Biochemist: What is the target, and where does the binder sit?

Structural biologist: It is mL53, a large ribosomal subunit protein from Zoopagales fungi. The binder, a nanobody, covers a helical surface and the neighbouring loops and strand. All structures and binding effects here come from prediction, with no laboratory measurement behind them.

Biochemist: The target sequence is: MTSIVRHLTQVTATIPSMHRGNKSCRVFLARIMTDEALRSNPTCKFQVNLVDDIQQASQLHVVFRDGLKMDLATASMKPEEILEAVGKHARKLQDKADAMG

The starting nanobody, numbered sequentially rather than by an antibody scheme, is: QVQLVESGGGLVQPGGSLRLSCVDSRSISDRDIMNWYRQAPGKERELVAALFGRGPPVYADSVKGRFTISRDNAKNTVYLQMRDLKPEDTAVYYCNLLDVDTGEETPWGQGTQVTVSS

Here is the predicted structure of the unmutated complex.
């Protein structure tokens, strides 16, 4: 888990305040925002915007250390799918770092 | 079955303050998402404040700067400190937990009524 946040520079979530389609994004954020993860990369910016607009679908914006930007329409995703999408690129960056060391 | 109990509501004048409490009879996990919702008559229940694991608190724009969510793990209690209350804050306030492993929310309690009127 800490390895995912280690490779991120920004995580921005936009979440509707109404009780619809926002659970997966909230679960994902709670799973990755641990004390260990936050200490391992204190420069990563986490921002969660809780909006009143009922037309707003749950969205997640992630920026990796290599500059890759990922936008996920999380309302239609399970938490495991969000973790897999973000984790796949984080693991690629970890593998690259290991190969250089 | 685990059920959270809300308290601390009441009738207050505009500009007043209240502190809501939410007590769980069991241990609250550091990983669970702790939520405060409110529901005004004729409206859907809306999320107004949350704690996401060990991350910073999150607030709806309508309450940001006026409400503060916090927890006391020793007392298994989550608080919602409300300041500068406005008539539009009138609602029944509910708390619950979202289990990050199962994705299940705890059942709704009776809630606590907050009425802001002169």
């Amino acid at each position: 888990m800490t390895s995912i946040v280690r490779h991120l520079t920004q995580v921005t979530a936009t979440i509707p305040s109404m009780h619809r389609g926002n659970k997966s994004c909230r679960v994902f954020l709670a799973r990755i925002m641990t004390d260990e993860a936050l200490r391992s990369n204190p420069t990563c910016k986490f921002q969660v915007n809780l909006v009143d607009d009922i037309q707003q679908a749950s969205q997640l914006h992630v920026v990796f250390r290599d500059g890759l930007k990922m936008d996920l329409a999380t309302a239609s995703m399970k938490p495991e799918e969000i973790l897999e999408a973000v984790g796949k690129h984080a693991r690629k960056l970890q593998d690259k770092a290991d190969a250089m060391g | 079955q685990v059920q959270l109990v809300e308290s601390g509501g009441g009738l207050v004048q505009p500009g007043g303050s209240l502190r809501l409490s939410c007590v769980d009879s069991r241990s609250i996990s550091d990983r669970d998402i702790m939520n405060w919702y409110r529901q005004a008559p004729g409206k859907e229940r809306e999320l107004v404040a949350a704690l996401f694991g060990r991350g910073p608190p999150v607030y709806a724009d309508s309450v940001k700067g006026r409400f503060t969510i916090s927890r006391d793990n020793a007392k298994n209690t989550v608080y919602l400190q409300m300041r500068d209350l406005k008539p539009e804050d009138t609602a029944v306030y509910y708390c619950n937990l979202l289990d990050v492993d199962t994705g299940e929310e705890t059942p709704w309690g009776q809630g606590t009524q907050v009425t802001v009127s002169s």

Which target residues line the site?

Structural biologist: The helices supply K23, R26, V27, L29, A30, R31, D35 and L38, the strands F46, V48 and L50, and the loops S17, M18, M33 and T34.

Biochemist: Each mutant builds on the best design so far and is judged against it. What does P56L+G103A do?

Structural biologist: It is predicted to boost binding, so both mutations stay. In CDR2, L56 reaches the target's M33, where proline had no stable contact. In CDR3, glycine only grazed the target's K23, whereas A103 hydrogen-bonds to it through the backbone and rests against the target's V27. Either added hydrophobic contact could explain the gain.

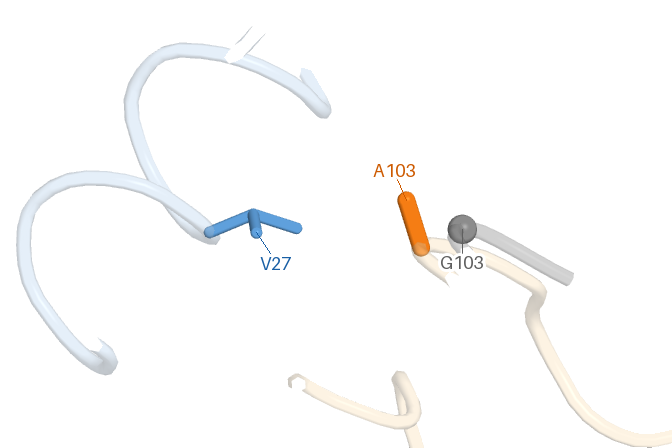
G103A beside the target's V27, with the old side chain gray, the new one orange and target residues blue. Only one of the repeated predictions is pictured each time, with dashes for its possible hydrogen bonds; the description keeps to bonds found in a majority of the models.

Biochemist: What about L98N, in CDR3?

Structural biologist: Predicted binding diminishes sharply. Leucine lay against the target's K23, R26 and V27, while asparagine keeps only a hydrogen bond to R26. Lysine and arginine have long hydrocarbon stems, and a polar bond probably cannot replace nonpolar cover for them.

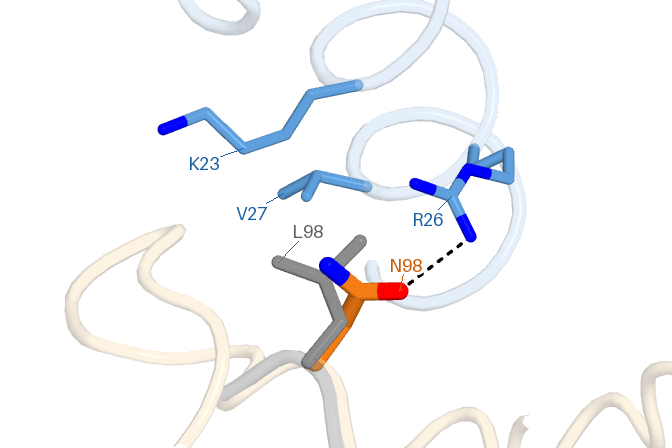
L98N with the target's K23, R26 and V27.

Biochemist: And F52Y, in CDR2?

Structural biologist: Modelled binding is essentially unchanged, so phenylalanine stays. Tyrosine keeps the ring's contacts with the target's R26, L29, A30 and V48 and adds M33, while the binder's E105 loses its salt bridge to R26. The hydroxyl seems merely tolerated.

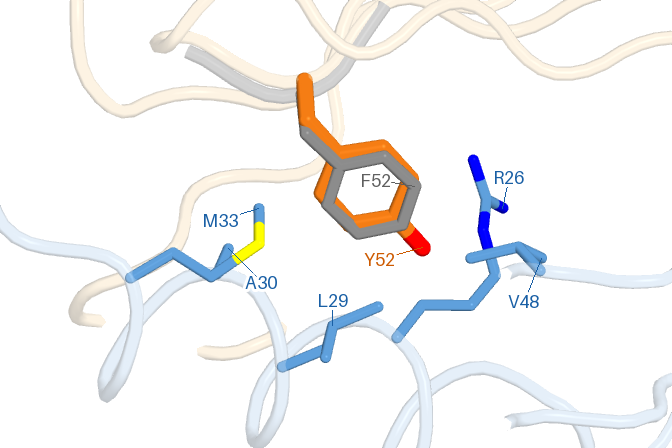
F52Y among the target's R26, L29, A30, M33 and V48.

Biochemist: How does R31L+L98V fare?

Structural biologist: The pair is predicted to diminish binding. The binder's residue 31, in CDR1, is peripheral either way. V98 only brushes the target's R26 and V27 and no longer reaches K23. Valine may be too short, though its effect is not isolated.

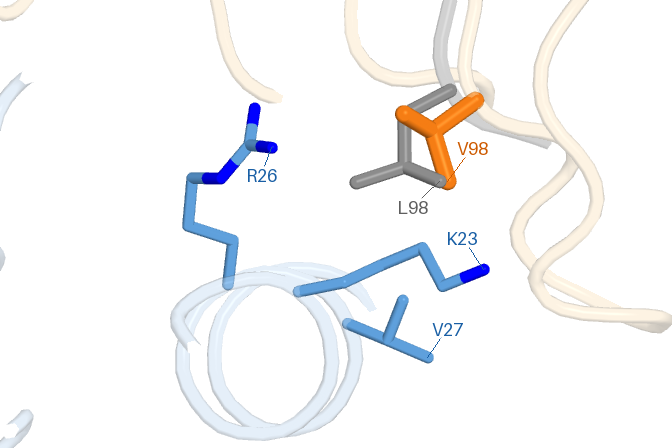
L98V with the target's K23, R26 and V27.

Biochemist: What happens with N35Y+L56P?

Structural biologist: Binding is expected to diminish. In CDR1, Y35 hydrogen-bonds to the target's R26 as asparagine did. Proline merely skims the target's M33, which L56 leaned on, and the binder's A60 loses the target's L50. Poorer packing or tyrosine's bulk could be responsible.

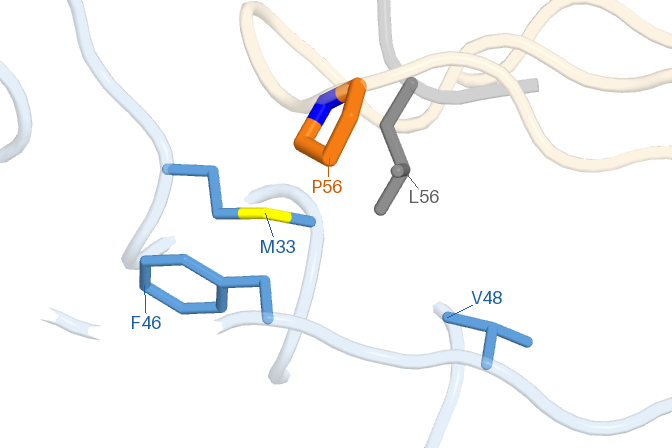
L56P near the target's M33, F46 and V48.

Biochemist: And Y59N+E105L?

Structural biologist: The prediction holds steady, and neither is kept. CDR2 position 59 hardly meets the target's L50 either way. In CDR3, L105 gives up glutamate's salt bridge to the target's R26 but lies against its H19 as well as K23. That bridge appears dispensable.

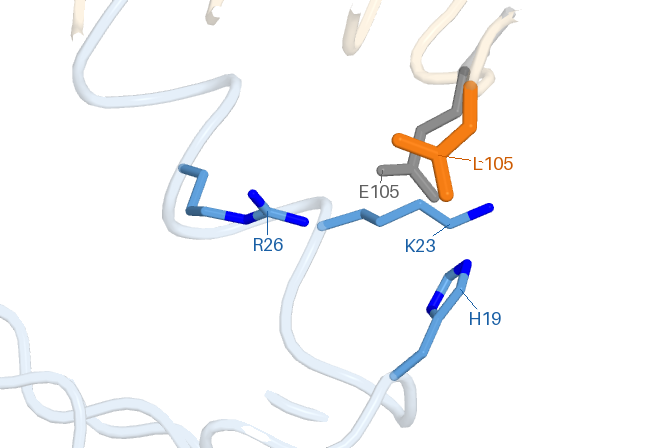
E105L with the target's H19, K23 and R26.

Biochemist: What does F52I do?

Structural biologist: A boost in binding is predicted, and this becomes the best design so far. Isoleucine retains the target's R26, L29 and A30 but lets go of V48. The binder's I33 gains the target's V27, and its L47 gains the target's S17. A compact branched side chain may let its neighbours settle closer.

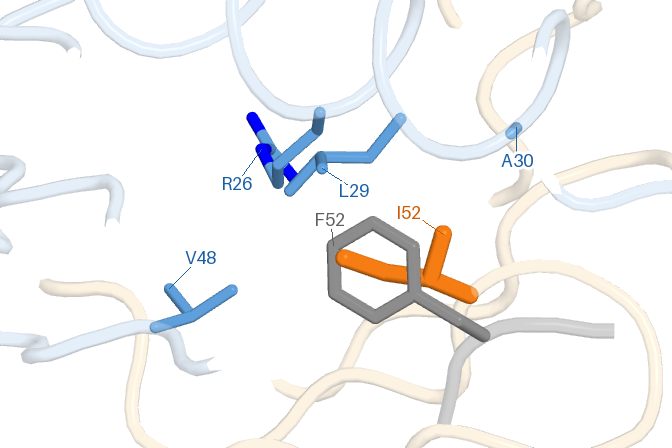
F52I with the target's R26, L29, A30 and V48.

Biochemist: What about I52T+E105R?

Structural biologist: It is predicted to diminish binding severely. No reliable bound arrangement emerges, so the new contacts are unknown. Threonine would bring a hydroxyl to isoleucine's nonpolar seat by the target's L29 and A30, and arginine a positive charge near the target's K23. Either could be at fault.

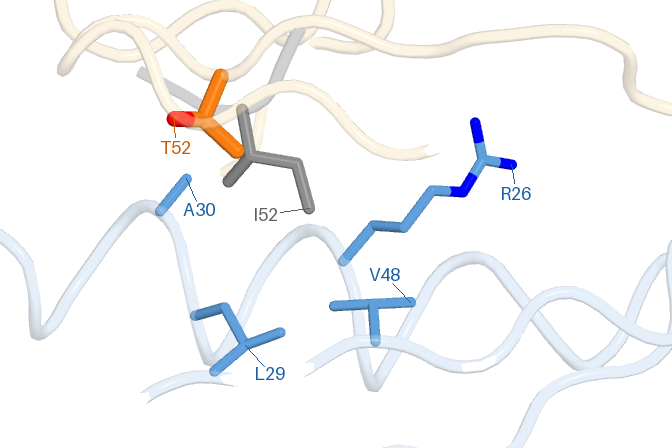
I52T laid onto the earlier design's pose, with the target's R26, L29, A30 and V48.

Biochemist: And R54P+Y59S, both in CDR2?

Structural biologist: Computed binding stays level, and neither is adopted. P54 rests against the target's D35 in place of arginine's salt bridge, and position 59 remains marginal. The binder's D61 gains a backbone hydrogen bond with the target's L50, which may compensate.

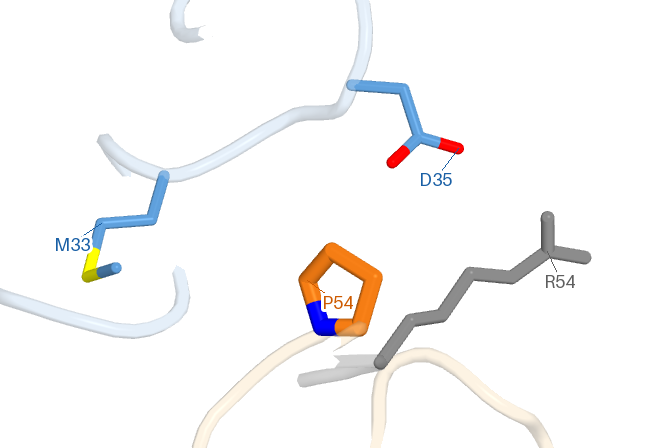
R54P near the target's M33 and D35.

Biochemist: Does D101L, in CDR3, matter?

Structural biologist: It makes no appreciable difference to predicted binding, so aspartate remains. Both residues hydrogen-bond to the target's R31 through their backbone, which needs no particular side chain.

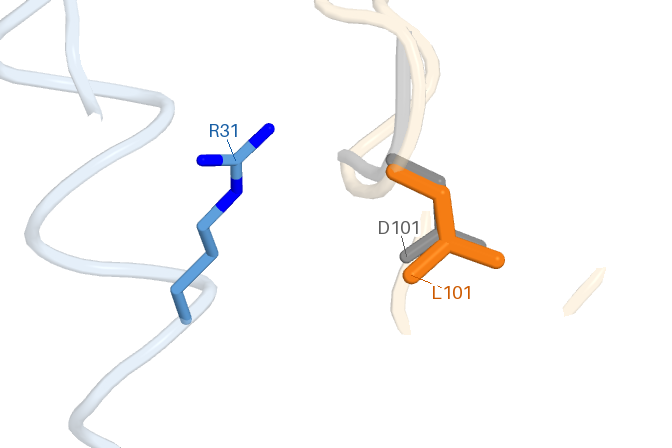
D101L beside the target's R31.

Biochemist: How about I33E+I52Y?

Structural biologist: Together they diminish modelled binding. In CDR1, E33 forms a salt bridge with the target's R26 but abandons isoleucine's contacts with V27 and A30. Y52 trades the target's R26 for M33, and the binder's N35 loses its bond to R26. The new charge pair apparently cannot offset these losses.

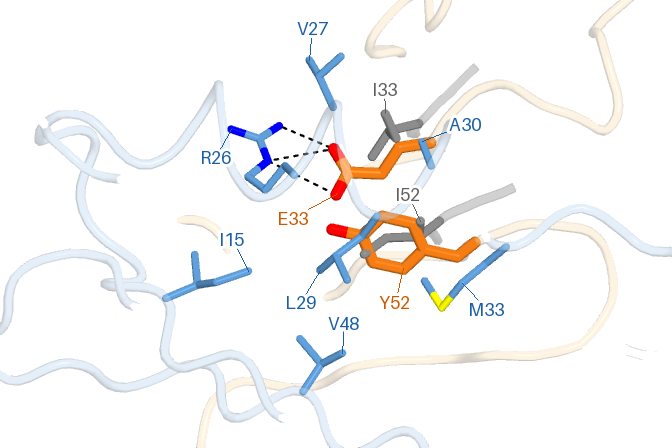
I33E+I52Y with target residues including R26, V27, L29, A30 and M33.

Biochemist: And I33Q+I52V?

Structural biologist: Predicted binding diminishes here too. Q33 hydrogen-bonds to the target's R26 but leaves V27 and A30, while the shorter V52 retains only the target's L29. Both withdraw from A30, plausibly leaving this nonpolar patch poorly covered.

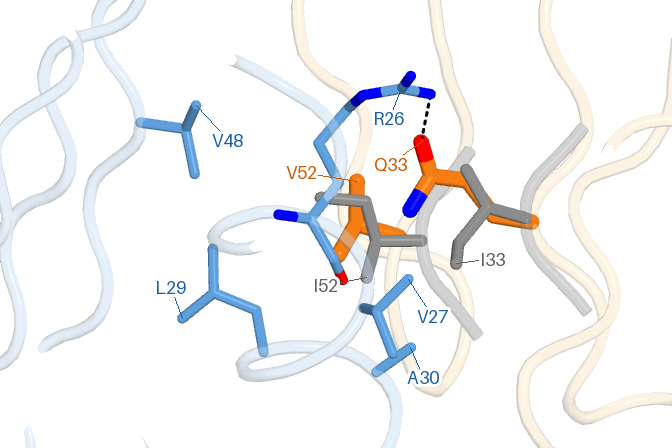
I33Q+I52V with the target's R26, V27, L29, A30 and V48.

Biochemist: What comes of R31L+I33F?

Structural biologist: This mutant is expected to diminish binding. The binder's L31 makes no lasting contact, and F33 keeps the target's A30 but loses R26 and V27. The binder's I52, R54 and V58 also shed contacts. The ring may crowd the interface, though R31L could contribute.

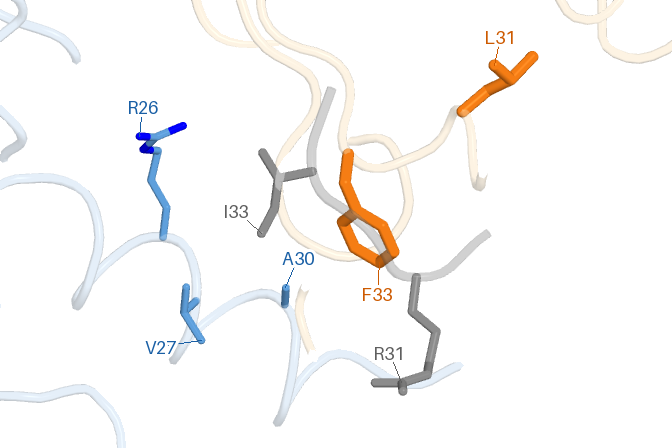
R31L+I33F near the target's R26, V27 and A30.

Biochemist: What about R54S+L56Y?

Structural biologist: Predicted binding barely moves, so neither is retained. S54 replaces the salt bridge with hydrogen bonds to the target's D35 and M33. Y56 keeps the target's M33 and extends to F46 and V48, while the binder's I52 loses the target's R26. The contacts don't explain why this richer network brings no gain.

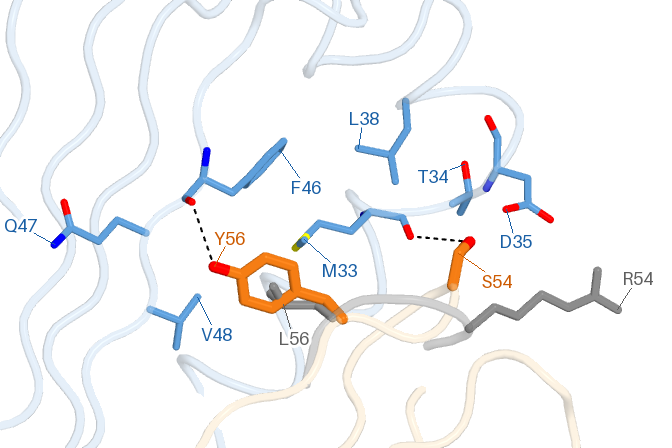
R54S+L56Y with target residues including M33, D35, F46 and V48.

Biochemist: And R54Y alone?

Structural biologist: The modelled effect is neutral, and arginine stays. Tyrosine lies against the target's D35 without pairing charges. Salt bridges near solvent often add little, because water already satisfies both partners, and that may apply here.

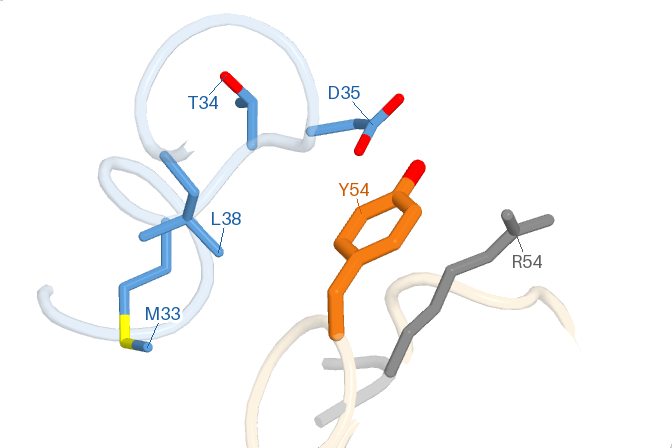
R54Y with the target's M33, T34, D35 and L38.

Biochemist: What does G55F+L98I do?

Structural biologist: It is predicted to boost binding, and both carry forward. In CDR2, glycine had no stable contact, whereas F55 spreads across the target's M33, T34, D35 and L38. I98 keeps the target's K23 but loses R26 and V27. The surface newly covered by the ring is the likelier cause, but neither mutation appears alone.

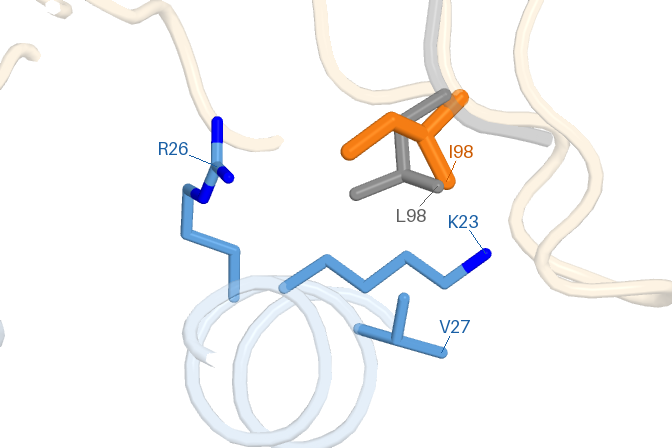
L98I with the target's K23, R26 and V27.

Biochemist: How does I33T fare?

Structural biologist: Expected binding is much the same, so isoleucine stays. Threonine keeps the target's R26 but loses V27 and A30. Those contacts therefore seem expendable in this design, which cautions against blaming position 33 alone for the earlier paired losses.

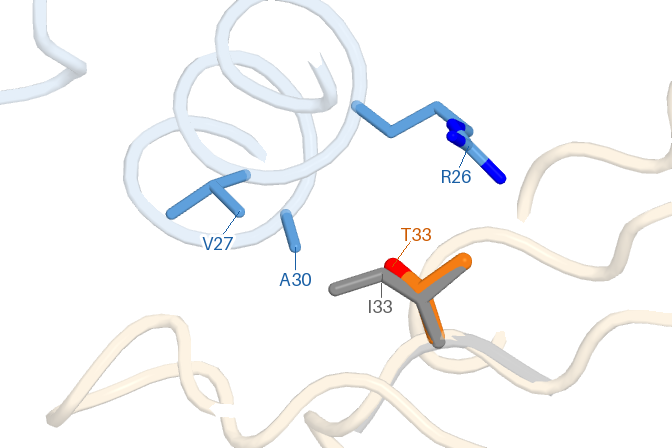
I33T with the target's R26, V27 and A30.

Biochemist: And I33F+F55K?

Structural biologist: The prediction is for diminished binding. This time F33 preserves isoleucine's contacts with the target's R26, V27 and A30. K55 retains the target's L38 but loses M33, T34 and D35. That suggests the ring at 55 matters, although bulk at 33 may also cost something.

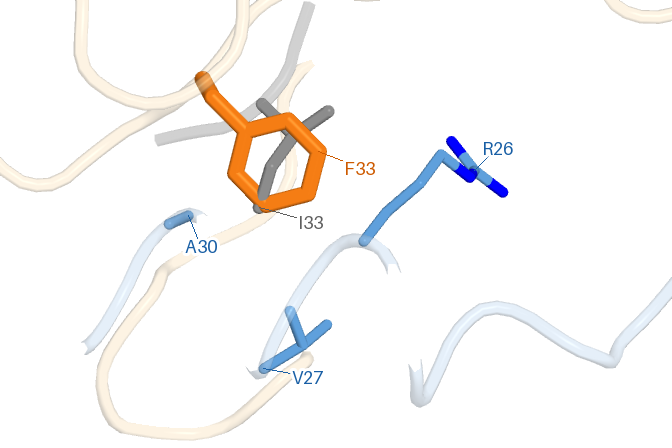
I33F with the target's R26, V27 and A30.

Biochemist: What about D101Y?

Structural biologist: Computed binding is effectively unaltered, and the mutation is not kept. The backbone bond to the target's R31 persists, as it did with leucine. The binder's own R31 gains hydrogen bonds to the backbone of the target's A30 and R31, without evident benefit.

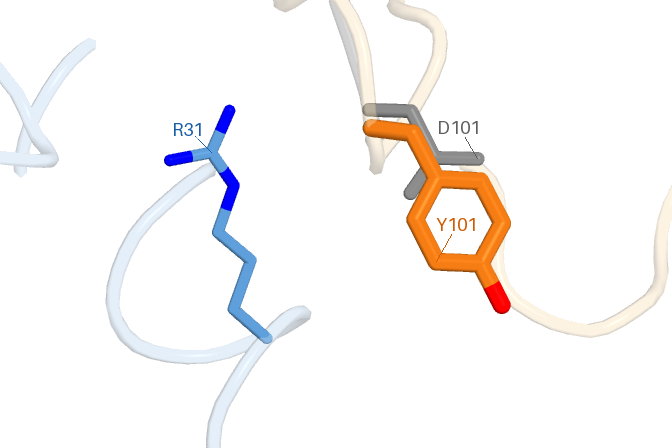
D101Y beside the target's R31.

Biochemist: Which design comes out best overall?

Structural biologist: The one carrying F52I+G55F+P56L+L98I+G103A. It is predicted to boost binding greatly over the start, with a confidently modelled interface. Its sequence is: QVQLVESGGGLVQPGGSLRLSCVDSRSISDRDIMNWYRQAPGKERELVAALIGRFLPVYADSVKGRFTISRDNAKNTVYLQMRDLKPEDTAVYYCNLIDVDTAEETPWGQGTQVTVSS

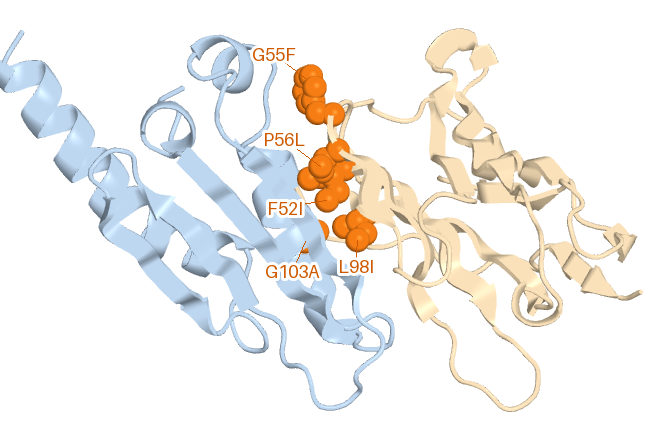
The final complex, target pale blue and binder pale orange, with side chains that differ from the start as orange spheres.

Biochemist: So what does this target want from a binder?

Structural biologist: The predictions favor well-fitted hydrophobic side chains. On the binder, that means isoleucine at 52 against the target's R26, L29 and A30, and leucine or isoleucine at 98 by the target's K23. Phenylalanine at 55 and leucine at 56 around the target's M33, and alanine at 103 by its V27, also feature, though each arrived with a partner. Position 33 accepts isoleucine or threonine.

Around these, the binder's N35 hydrogen-bonds to the target's R26, its L47 anchors at the target's S17, its V58 and A60 cover the target's strand at L50, and its V100 and D101 hold the target's R31 through their backbones. Binder positions 54, 59 and 101 tolerate variety, and the salt bridges from 54 and 105 look optional.

The clearest things to avoid are asparagine at 98 and the combination I52T+E105R. With less certainty, since they come from paired mutations, the predictions also disfavor valine at 52 or 98, lysine at 55, tyrosine at 35, proline at 56, leucine at 31, and glutamate, glutamine or phenylalanine at 33.